User: The target is an SRPBCC family protein from Nocardiaceae: MMYEVRVVKTIAAPIEDVFEWMTNSDNYRRVPGVFAARVLRPGTPPPQGPGAVREVVTAGMKLTERIVELDRPVLMRYRVLTSFPPMRHESGSMSFHAENGGTTVTWVSRFESTAPILTGLASRALGAAVAVGFRGVLRTAGKELGGAK

The starting binder is an antibody Fv: VH: EVQLQESGPSLVKPSQTLSLTCSVTGDSLTSNAYSWIRKFPGNKLEYMGYIFTDNKYHYHPSLKSRISITRDTSKNQHYLQLSSVTTEDTATYYCANTDLEYWGEGTLVTVSA VL: DIVLTQSPATLSVTPGDSVSLSCRASQSVNEQQHWYQQKSHESPRLLIKYTTELASGIPSRFSGSGSGTDFTLSINSVETEDFGMYFCQQRKIRLITFGGGTKLEIK

Computed backbone of the complex, before any changes:
């Protein structure tokens, strides 16, 4: 059945800076455990506007994703096109909320494993790995953006 | 939607400190940092800097020795101070959100002896 | 610093003409290039964000194009309300800079 990962973090930076950091997959190269992140097909506007196809490779996952929507500075929606381990991806989004002294990011992804057996357990394991990945990206964003002056 | 309004004196003497206030009203769920920009005679725009929090702000390097941008979140106001002004600081001063989508109406400040 | 050079400095046209305004950056700004209009006695108004995206409420006769260092604002069939100043702006690497502006005036 469909599994949902939802991760929330408040980053001490202006909403526009948080949005640009989180939606630019070039920044993911600096996240521990990410081996590659690149744009395979540019979007409109280039490089990473809607329609962009991006690849992300980690120790436990390789995926490609399309940017479906950018509503700056509050929302990005995407879909995973291919993945290993294989999954059926329903939806993905990052939403951003400005508050005094911070920007709250909510990252949601809905999917299920397409493993031929033990599908429920495989989906839970995949969800745990995805959640760890999301937190790693958000932690790196927080470190790079949240420095005091 | 966010609305911004500048206020302050329209005439300042050389060597004094120019002080302006930006009042922010409306829904600000999409903006949490604010900028100051000025337009000189001759239609040149200069970005001056922004404030996010008391401890996290940025000033354009050319103004760093003379500028201070501060805020009072309880009043939803941001403040510009520019010290040691000369006639070259005569300009229309604007506040805006950080991505420069929402602008105040601007206030002309003349520096004259 | 990233320098934005706008050309021409002044463009005199008749309503109904189609025009293009140029902005060149001293180094790549990727998609972080934006266009502003400022009419007499008004605040700057965002026209185009992120190179090609129309800002809310902007008529479709305005369009943006370009990439990297070379950017263009196009106005298809200029209307009388379009006369005024046009500024190119970039927001890369925390430093915002503006171009020198292009004045669009009636011939």
């Amino acid at each position: 059945m469909m599994y949902e990962v939802r991760v929330v973090k408040t980053i001490a930076a202006p909403i526009e800076d948080v949005f640009e950091w989180m939606t630019n997959s070039d920044n993911y190269r600096r996240v521990p455990g990410v081996f590659a992140a690149r744009v395979l097909r540019p979007g409109t506007p280039p490089p990473q506007g809607p329609g962009a196809v991006r690849e992300v490779v980690t120790a436990g996952m390789k995926l490609t994703e399309r940017i479906v929507e950018l509503d700056r500075p509050v929302l990005m929606r995407y879909r995973v096109l291919t993945s290993f381990p294989p999954m059926r991806h329903e939806s993905g989004s990052m939403s951003f909320h400005a508050e005094n002294g911070g920007t709250t990011v909510t990252w949601v992804s809905r999917f299920e494993s397409t493993a031929p057996i033990l599908t429920g357990l495989a989906s839970r394991a995949l969800g745990a790995a995805v959640a760890v990945g999301f937190r790693g990206v958000l932690r790196t964003a927080g470190k790079e953006l949240g420095g005091a002056k | 939607e966010v609305q911004l309004q500048e206020s302050g004196p329209s005439l300042v003497k050389p060597s004094q400190t120019l002080s302006l206030t930006c009042s922010v009203t409306g829904d600000s769920l999409t903006s949490n940092a604010y900028s100051w920009i000025r337009k000189f005679p001759g239609n040149k725009l200069e970005y001056m800097g922004y404030i996010f929090t008391d401890n996290k702000y940025h000033y354009h390097p050319s103004l760093k020795s003379r500028i201070s941008i501060t805020r009072d979140t309880s009043k939803n106001q941001h403040y510009l101070q520019l010290s040691s002004v000369t006639t070259e600081d005569t300009a229309t001063y604007y506040c805006a959100n950080t991505d420069l989508e929402y602008w105040g109406e601007g206030t002309l400040v003349t520096v004259s002896a | 610093d990233i320098v934005l050079t706008q050309s021409p400095a002044t463009l005199s046209v008749t309503p109904g003409d189609s025009v293009s305004l140029s902005c060149r950056a001293s180094q790549s700004v990727n998609e972080q290039q934006h266009w502003y209009q400022q009419k007499s006695h008004e605040s700057p108004r965002l026209l185009i964000k992120y190179t090609t995206e129309l800002a809310s409420g902007i008529p479709s006769r305005f369009s943006g194009s370009g990439s990297g260092t070379d950017f263009t604002l196009s106005i298809n069939s200029v209307e009388t309300e379009d006369f005024g100043m046009y500024f190119c702006q970039q927001r890369k690497i925390r430093l915002i800079t503006f171009g020198g502006g292009t004045k669009l005036e009636i011939k």

Where does it sit?

Expert: The heavy chain covers target A12 to E16 and the turn from A98 to T103, while the light chain meets target D17, E20 and R72. Numbering is sequential along each chain. All structures and effects here are computed predictions, with no experiment to confirm them.

User: What does heavy N32→V / light E31→Y do?

Expert: It gives a large predicted loss. Heavy N32 hydrogen-bonds to target T103 and the backbone of I15 and G102, and light E31 forms a salt bridge with target R72. The new side chains cannot reproduce those bonds, but the mutant has no reliable pose, and neither edit can be singled out.

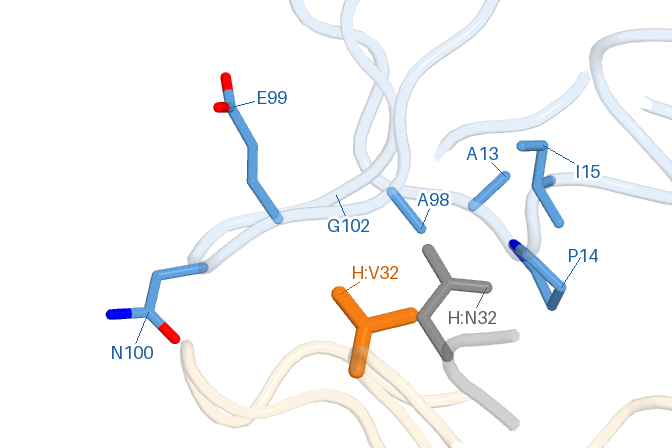
Heavy N32→V near target I15 and G102, with the old side chain gray, the new one orange and target residues blue. Only one of the repeated predictions is pictured each time, with dashes for its possible hydrogen bonds; some don't hold up in repeat predictions, and the text doesn't count them.

User: And heavy T30→V?

Expert: It scores below the start. This CDR-H1 residue trades its hydroxyl for a methyl and rests against target P73 instead of V74, a shift that does not clearly explain the loss.

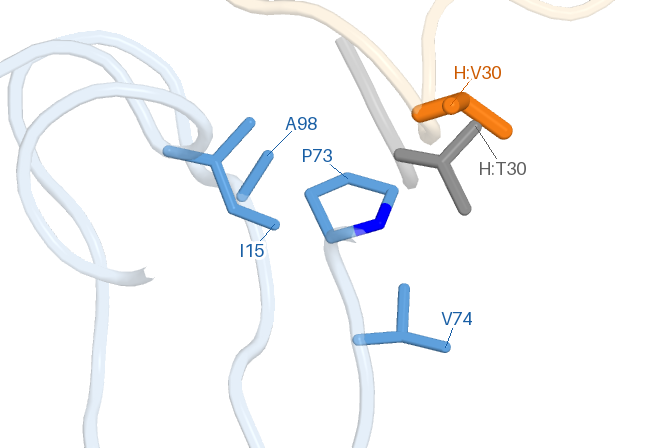
Heavy T30→V beside target P73 and V74.

User: What about heavy F52→H?

Expert: Predicted affinity decreases sharply. In CDR-H2, F52 lies against target A12, A13, P14, G101 and G102. Histidine may be too polar for that patch, though the mutant cannot be placed with confidence.

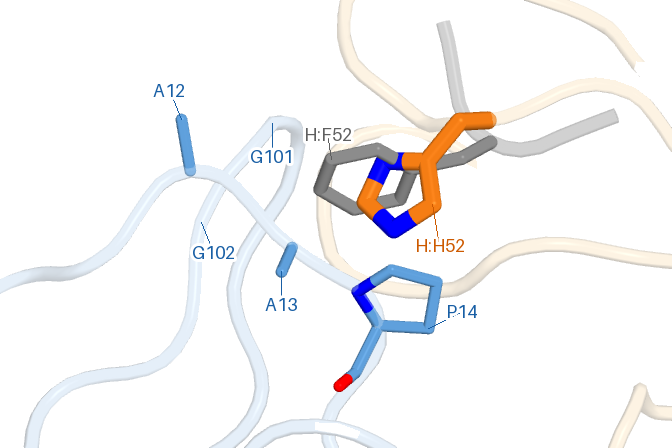
Heavy F52→H, laid onto the earlier pose, by target A12 to P14.

User: How does heavy L29→T / T30→N / F52→L fare?

Expert: The predicted effect is strongly negative. Originally, heavy L29 grazes target A98, heavy T30 meets V74, and heavy F52 covers the P14 patch. With two loops altered and no dependable pose, the cause stays open.

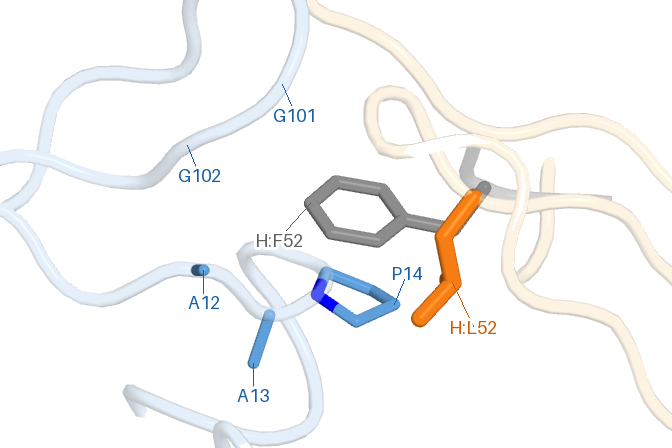
Heavy F52→L, overlaid on the earlier pose, near target P14 and G101.

User: And heavy Y50→H / heavy D99→E / light Y50→R?

Expert: Predicted binding is much weaker. The heavy and light tyrosines lean on target P14 and R72, respectively. The new pose is uncertain, but arginine could repel target R72, and glutamate keeps a negative charge near target E16.

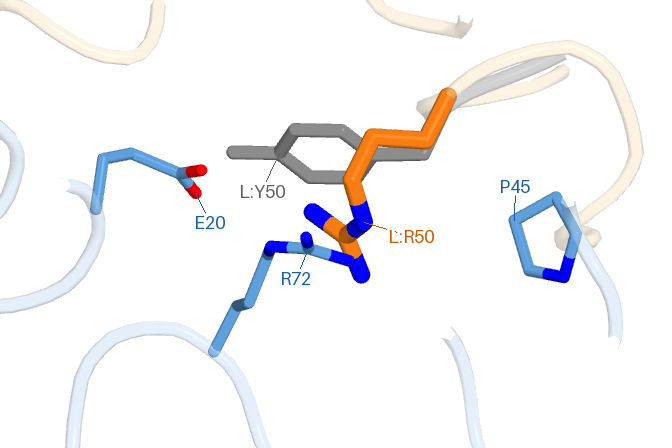
Light Y50→R, superposed on the earlier pose, near target E20 and R72.

User: What comes of heavy T53→G / T98→S / D99→S?

Expert: A predicted gain makes this the running best. In CDR-H3, S98 hydrogen-bonds to target E16, and heavy S99 does so through its backbone, while heavy G53 only brushes target N100 and G101. Replacing a repelling charge with hydrogen bonds plausibly helps, although no edit is isolated.

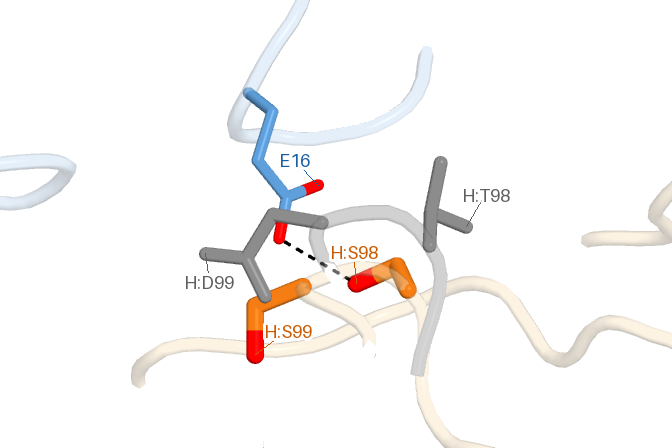
Heavy T98→S / D99→S around target E16.

User: On that background, what does heavy Y57→T do?

Expert: Predicted affinity is about unchanged, so the edit is dropped. This CDR-H2 position skims target A148 before and K149 after, which suggests a peripheral role. Heavy F52 picks up target G102 without evident benefit.

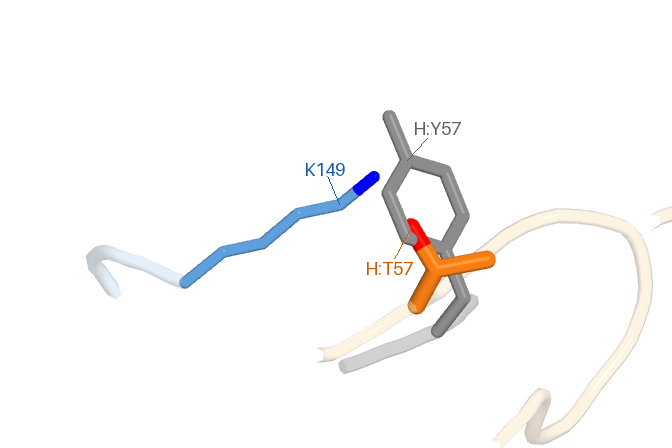
Heavy Y57→T near target K149.

User: And heavy Y50→R / G53→V?

Expert: The mutant scores far below the running best. It removes the ring lying on target P14 and adds bulk beside target N100 and G101. Either could hurt, and no trustworthy pose tells them apart.

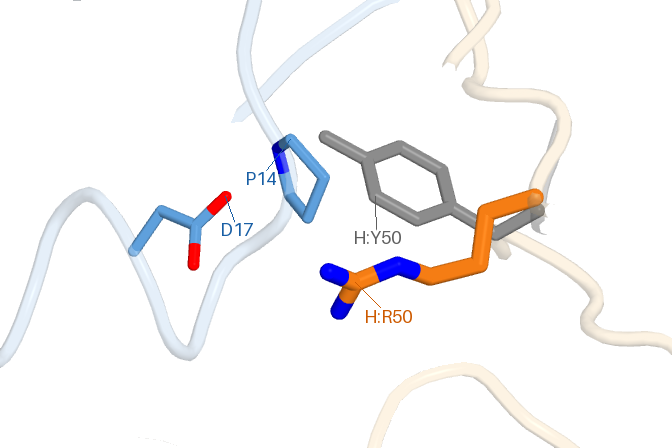
Heavy Y50→R, laid onto the earlier pose, near target P14 and D17.

User: What about heavy F52→L alone?

Expert: Predicted affinity increases, and the edit joins the running best. Leucine keeps contact with target A12 to P14 and adds G101, while light R91 gains a salt bridge to target E16. A smaller hydrophobic side chain seems to fit well, so the earlier loss involving leucine probably reflects its companion edits or background.

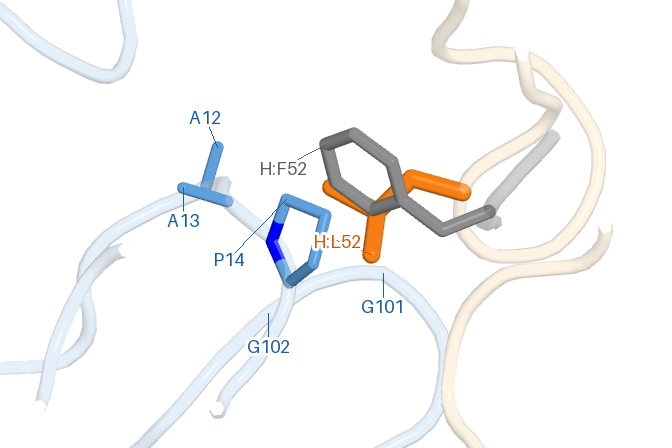
Heavy F52→L against target A12 to P14 and G101.

User: How does light I93→Y / R94→Y compare?

Expert: It scores about level and is not kept. In CDR-L3, position 93 leaves target W21 and L145, while position 94 trades a hydrogen bond to the target E144 backbone for packing against D17 and L145. These changes may cancel.

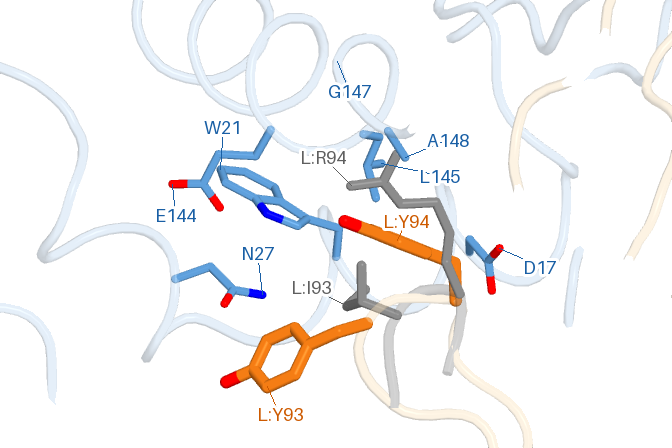
Light I93→Y / R94→Y among target D17, W21 and L145.

User: And heavy G53→S / light Q32→S?

Expert: The predicted loss is large. Light S32 loses the glutamine's hold on target E20, and the pose shifts, with heavy S53 hydrogen-bonding to target E69. Heavy N32 lets go of target P14 and I15, and heavy L52 leaves G101. Either edit might drive the move.

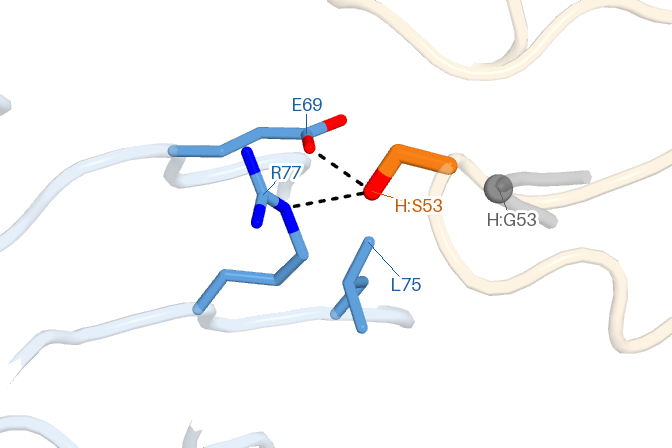
Heavy G53→S near target E69, with the old binder laid onto the new pose.

User: What does heavy N32→Q / K56→R / Y57→D do?

Expert: The predicted effect is roughly neutral, so the running best stands. Heavy Q32 and D57 make no stable contact, while heavy R56 stays on target A12. A new backbone hydrogen bond between heavy T30 and target N100 may help offset the asparagine's lost bonds.

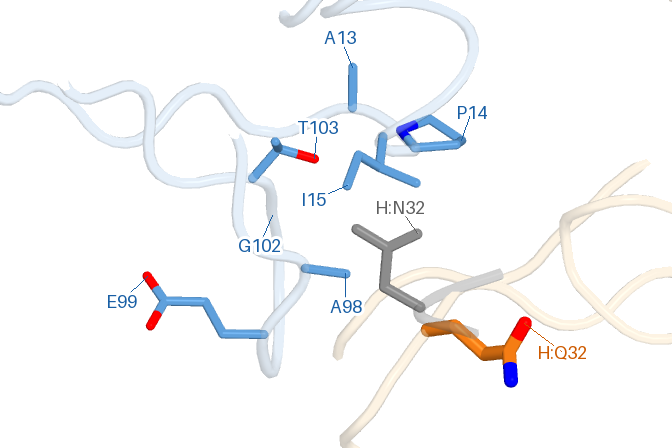
Heavy N32→Q near target I15, G102 and T103.

User: And heavy Y57→P?

Expert: Predicted binding hardly changes, and tyrosine stays. Proline gives up the packing against target K149, so that contact appears to contribute little.

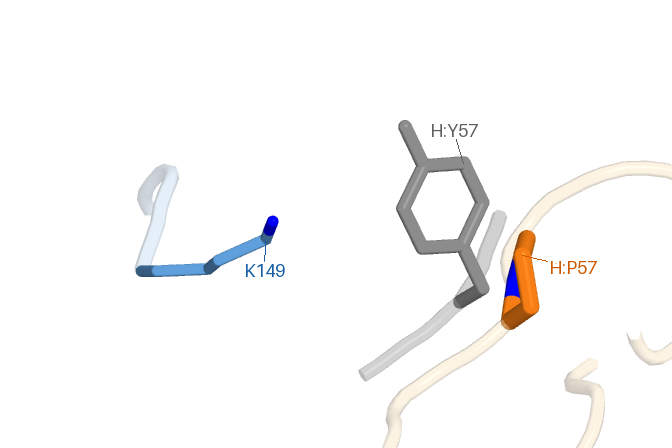
Heavy Y57→P beside target K149.

User: What about heavy N32→W / S98→Y?

Expert: It roughly ties the running best and is set aside. Heavy W32 exchanges hydrogen bonds for packing along target A98 to N100. Heavy Y98 lies over target P14 to D17 and bonds to D17 instead of E16, while light R91 loses its E16 bridge. Added surface seems to balance the lost polar contacts.

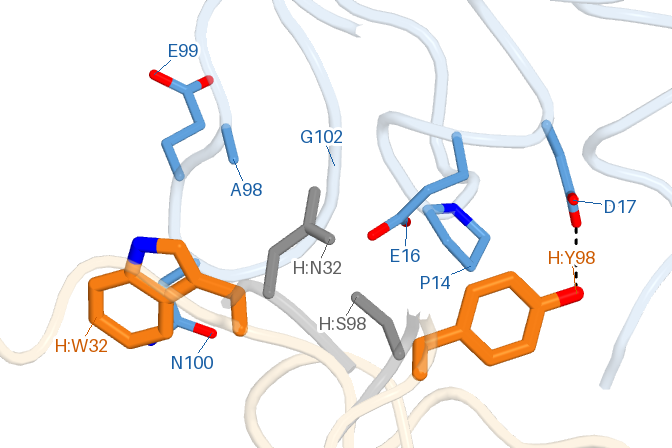
Heavy N32→W / S98→Y with target E16, D17 and A98 to N100.

User: How does heavy Y50→F / Y57→I / S99→K fare?

Expert: Predicted affinity decreases steeply. The edited residues still meet target P14, K149 and E16, respectively, but light R91 loses its bridge to E16. Lysine may disturb that pairing, yet the previous mutant loses it too at no net cost, so the contacts explain little.

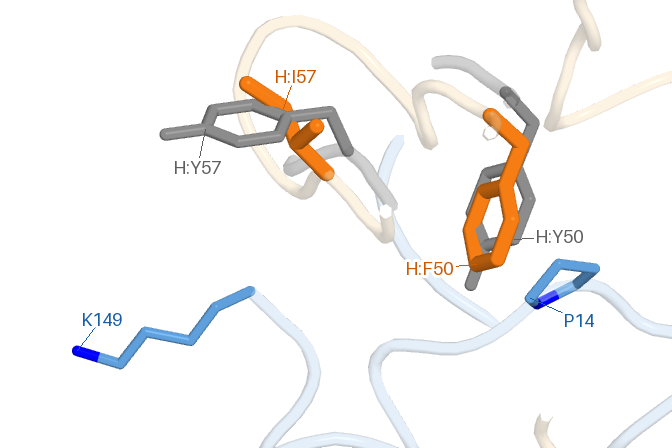
Heavy Y50→F / Y57→I by target P14 and K149.

User: And heavy S99→G?

Expert: There is no appreciable predicted change, and serine remains. Glycine hydrogen-bonds to target E16 through its backbone, where serine packs against it, suggesting that this position needs no side chain.

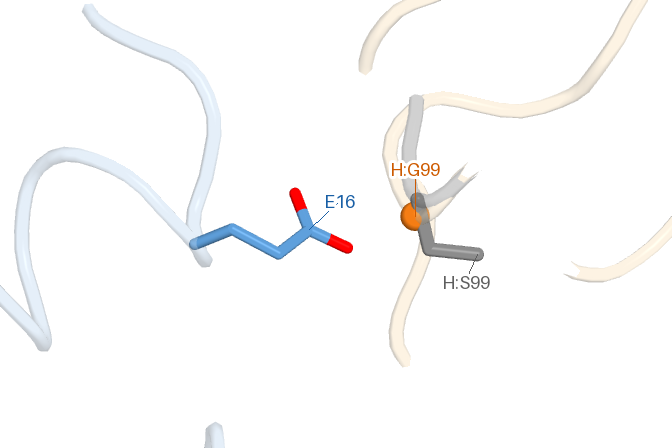
Heavy S99→G next to target E16.

User: What does light Q32→N / R94→G do?

Expert: Predicted binding is stronger, making this the running best. The shorter light N32 in CDR-L1 loses the hydrogen bond to target E20, and light G94 loses the one to E144. Elsewhere, the backbone of heavy D54 gains a bond to target N100. Smaller residues may let the Fv settle differently, but the local contacts do not account for the gain.

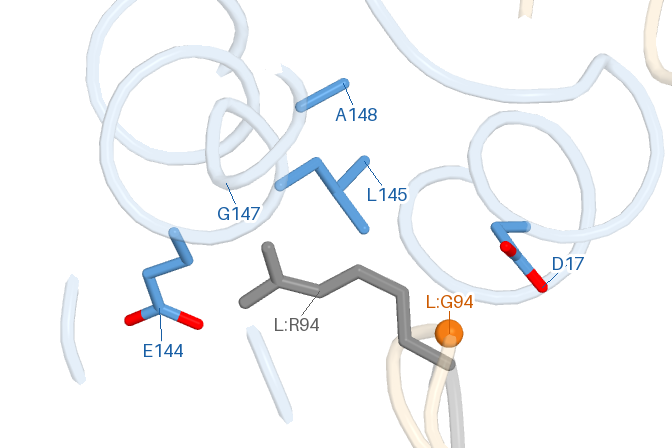
Light R94→G near target D17 and E144.

User: Which design is best overall?

Expert: The one carrying heavy F52→L / T53→G / T98→S / D99→S and light Q32→N / R94→G. It scores far above the start, with a confidently predicted interface.

Its sequence is: VH: EVQLQESGPSLVKPSQTLSLTCSVTGDSLTSNAYSWIRKFPGNKLEYMGYILGDNKYHYHPSLKSRISITRDTSKNQHYLQLSSVTTEDTATYYCANSSLEYWGEGTLVTVSA VL: DIVLTQSPATLSVTPGDSVSLSCRASQSVNENQHWYQQKSHESPRLLIKYTTELASGIPSRFSGSGSGTDFTLSINSVETEDFGMYFCQQRKIGLITFGGGTKLEIK

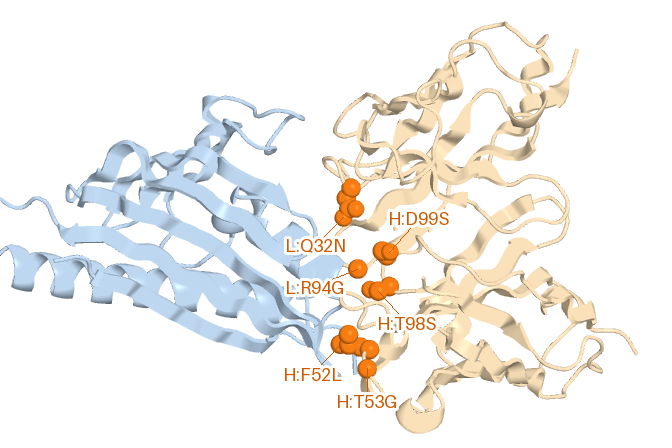
The final complex, with the target pale blue, the binder pale orange and side chains that differ from the start as orange spheres.

User: What does this target want from a binder?

Expert: The predictions favor nonpolar cover over target A12 to P14, supplied by heavy A33, Y50 and L52, with leucine preferred to phenylalanine at 52. Around target E16 and D17, they favor small, uncharged residues at heavy 98 and 99, with light R91 providing the positive charge. Heavy N32 hydrogen-bonds to target I15, G102 and T103, though larger residues at heavy 32 and 98 can break even when other contacts form. Light E31 and Y50 hold target R72, and light I93 covers W21 and L145. Asparagine at light 32 and glycine at light 94 are favored as a pair, while heavy 57 tolerates variety.

The predictions argue against histidine at heavy 52 and valine at heavy 30. Charge at heavy 99 and replacements of heavy Y50 or G53 also look unfavorable, although that evidence comes only from combined edits.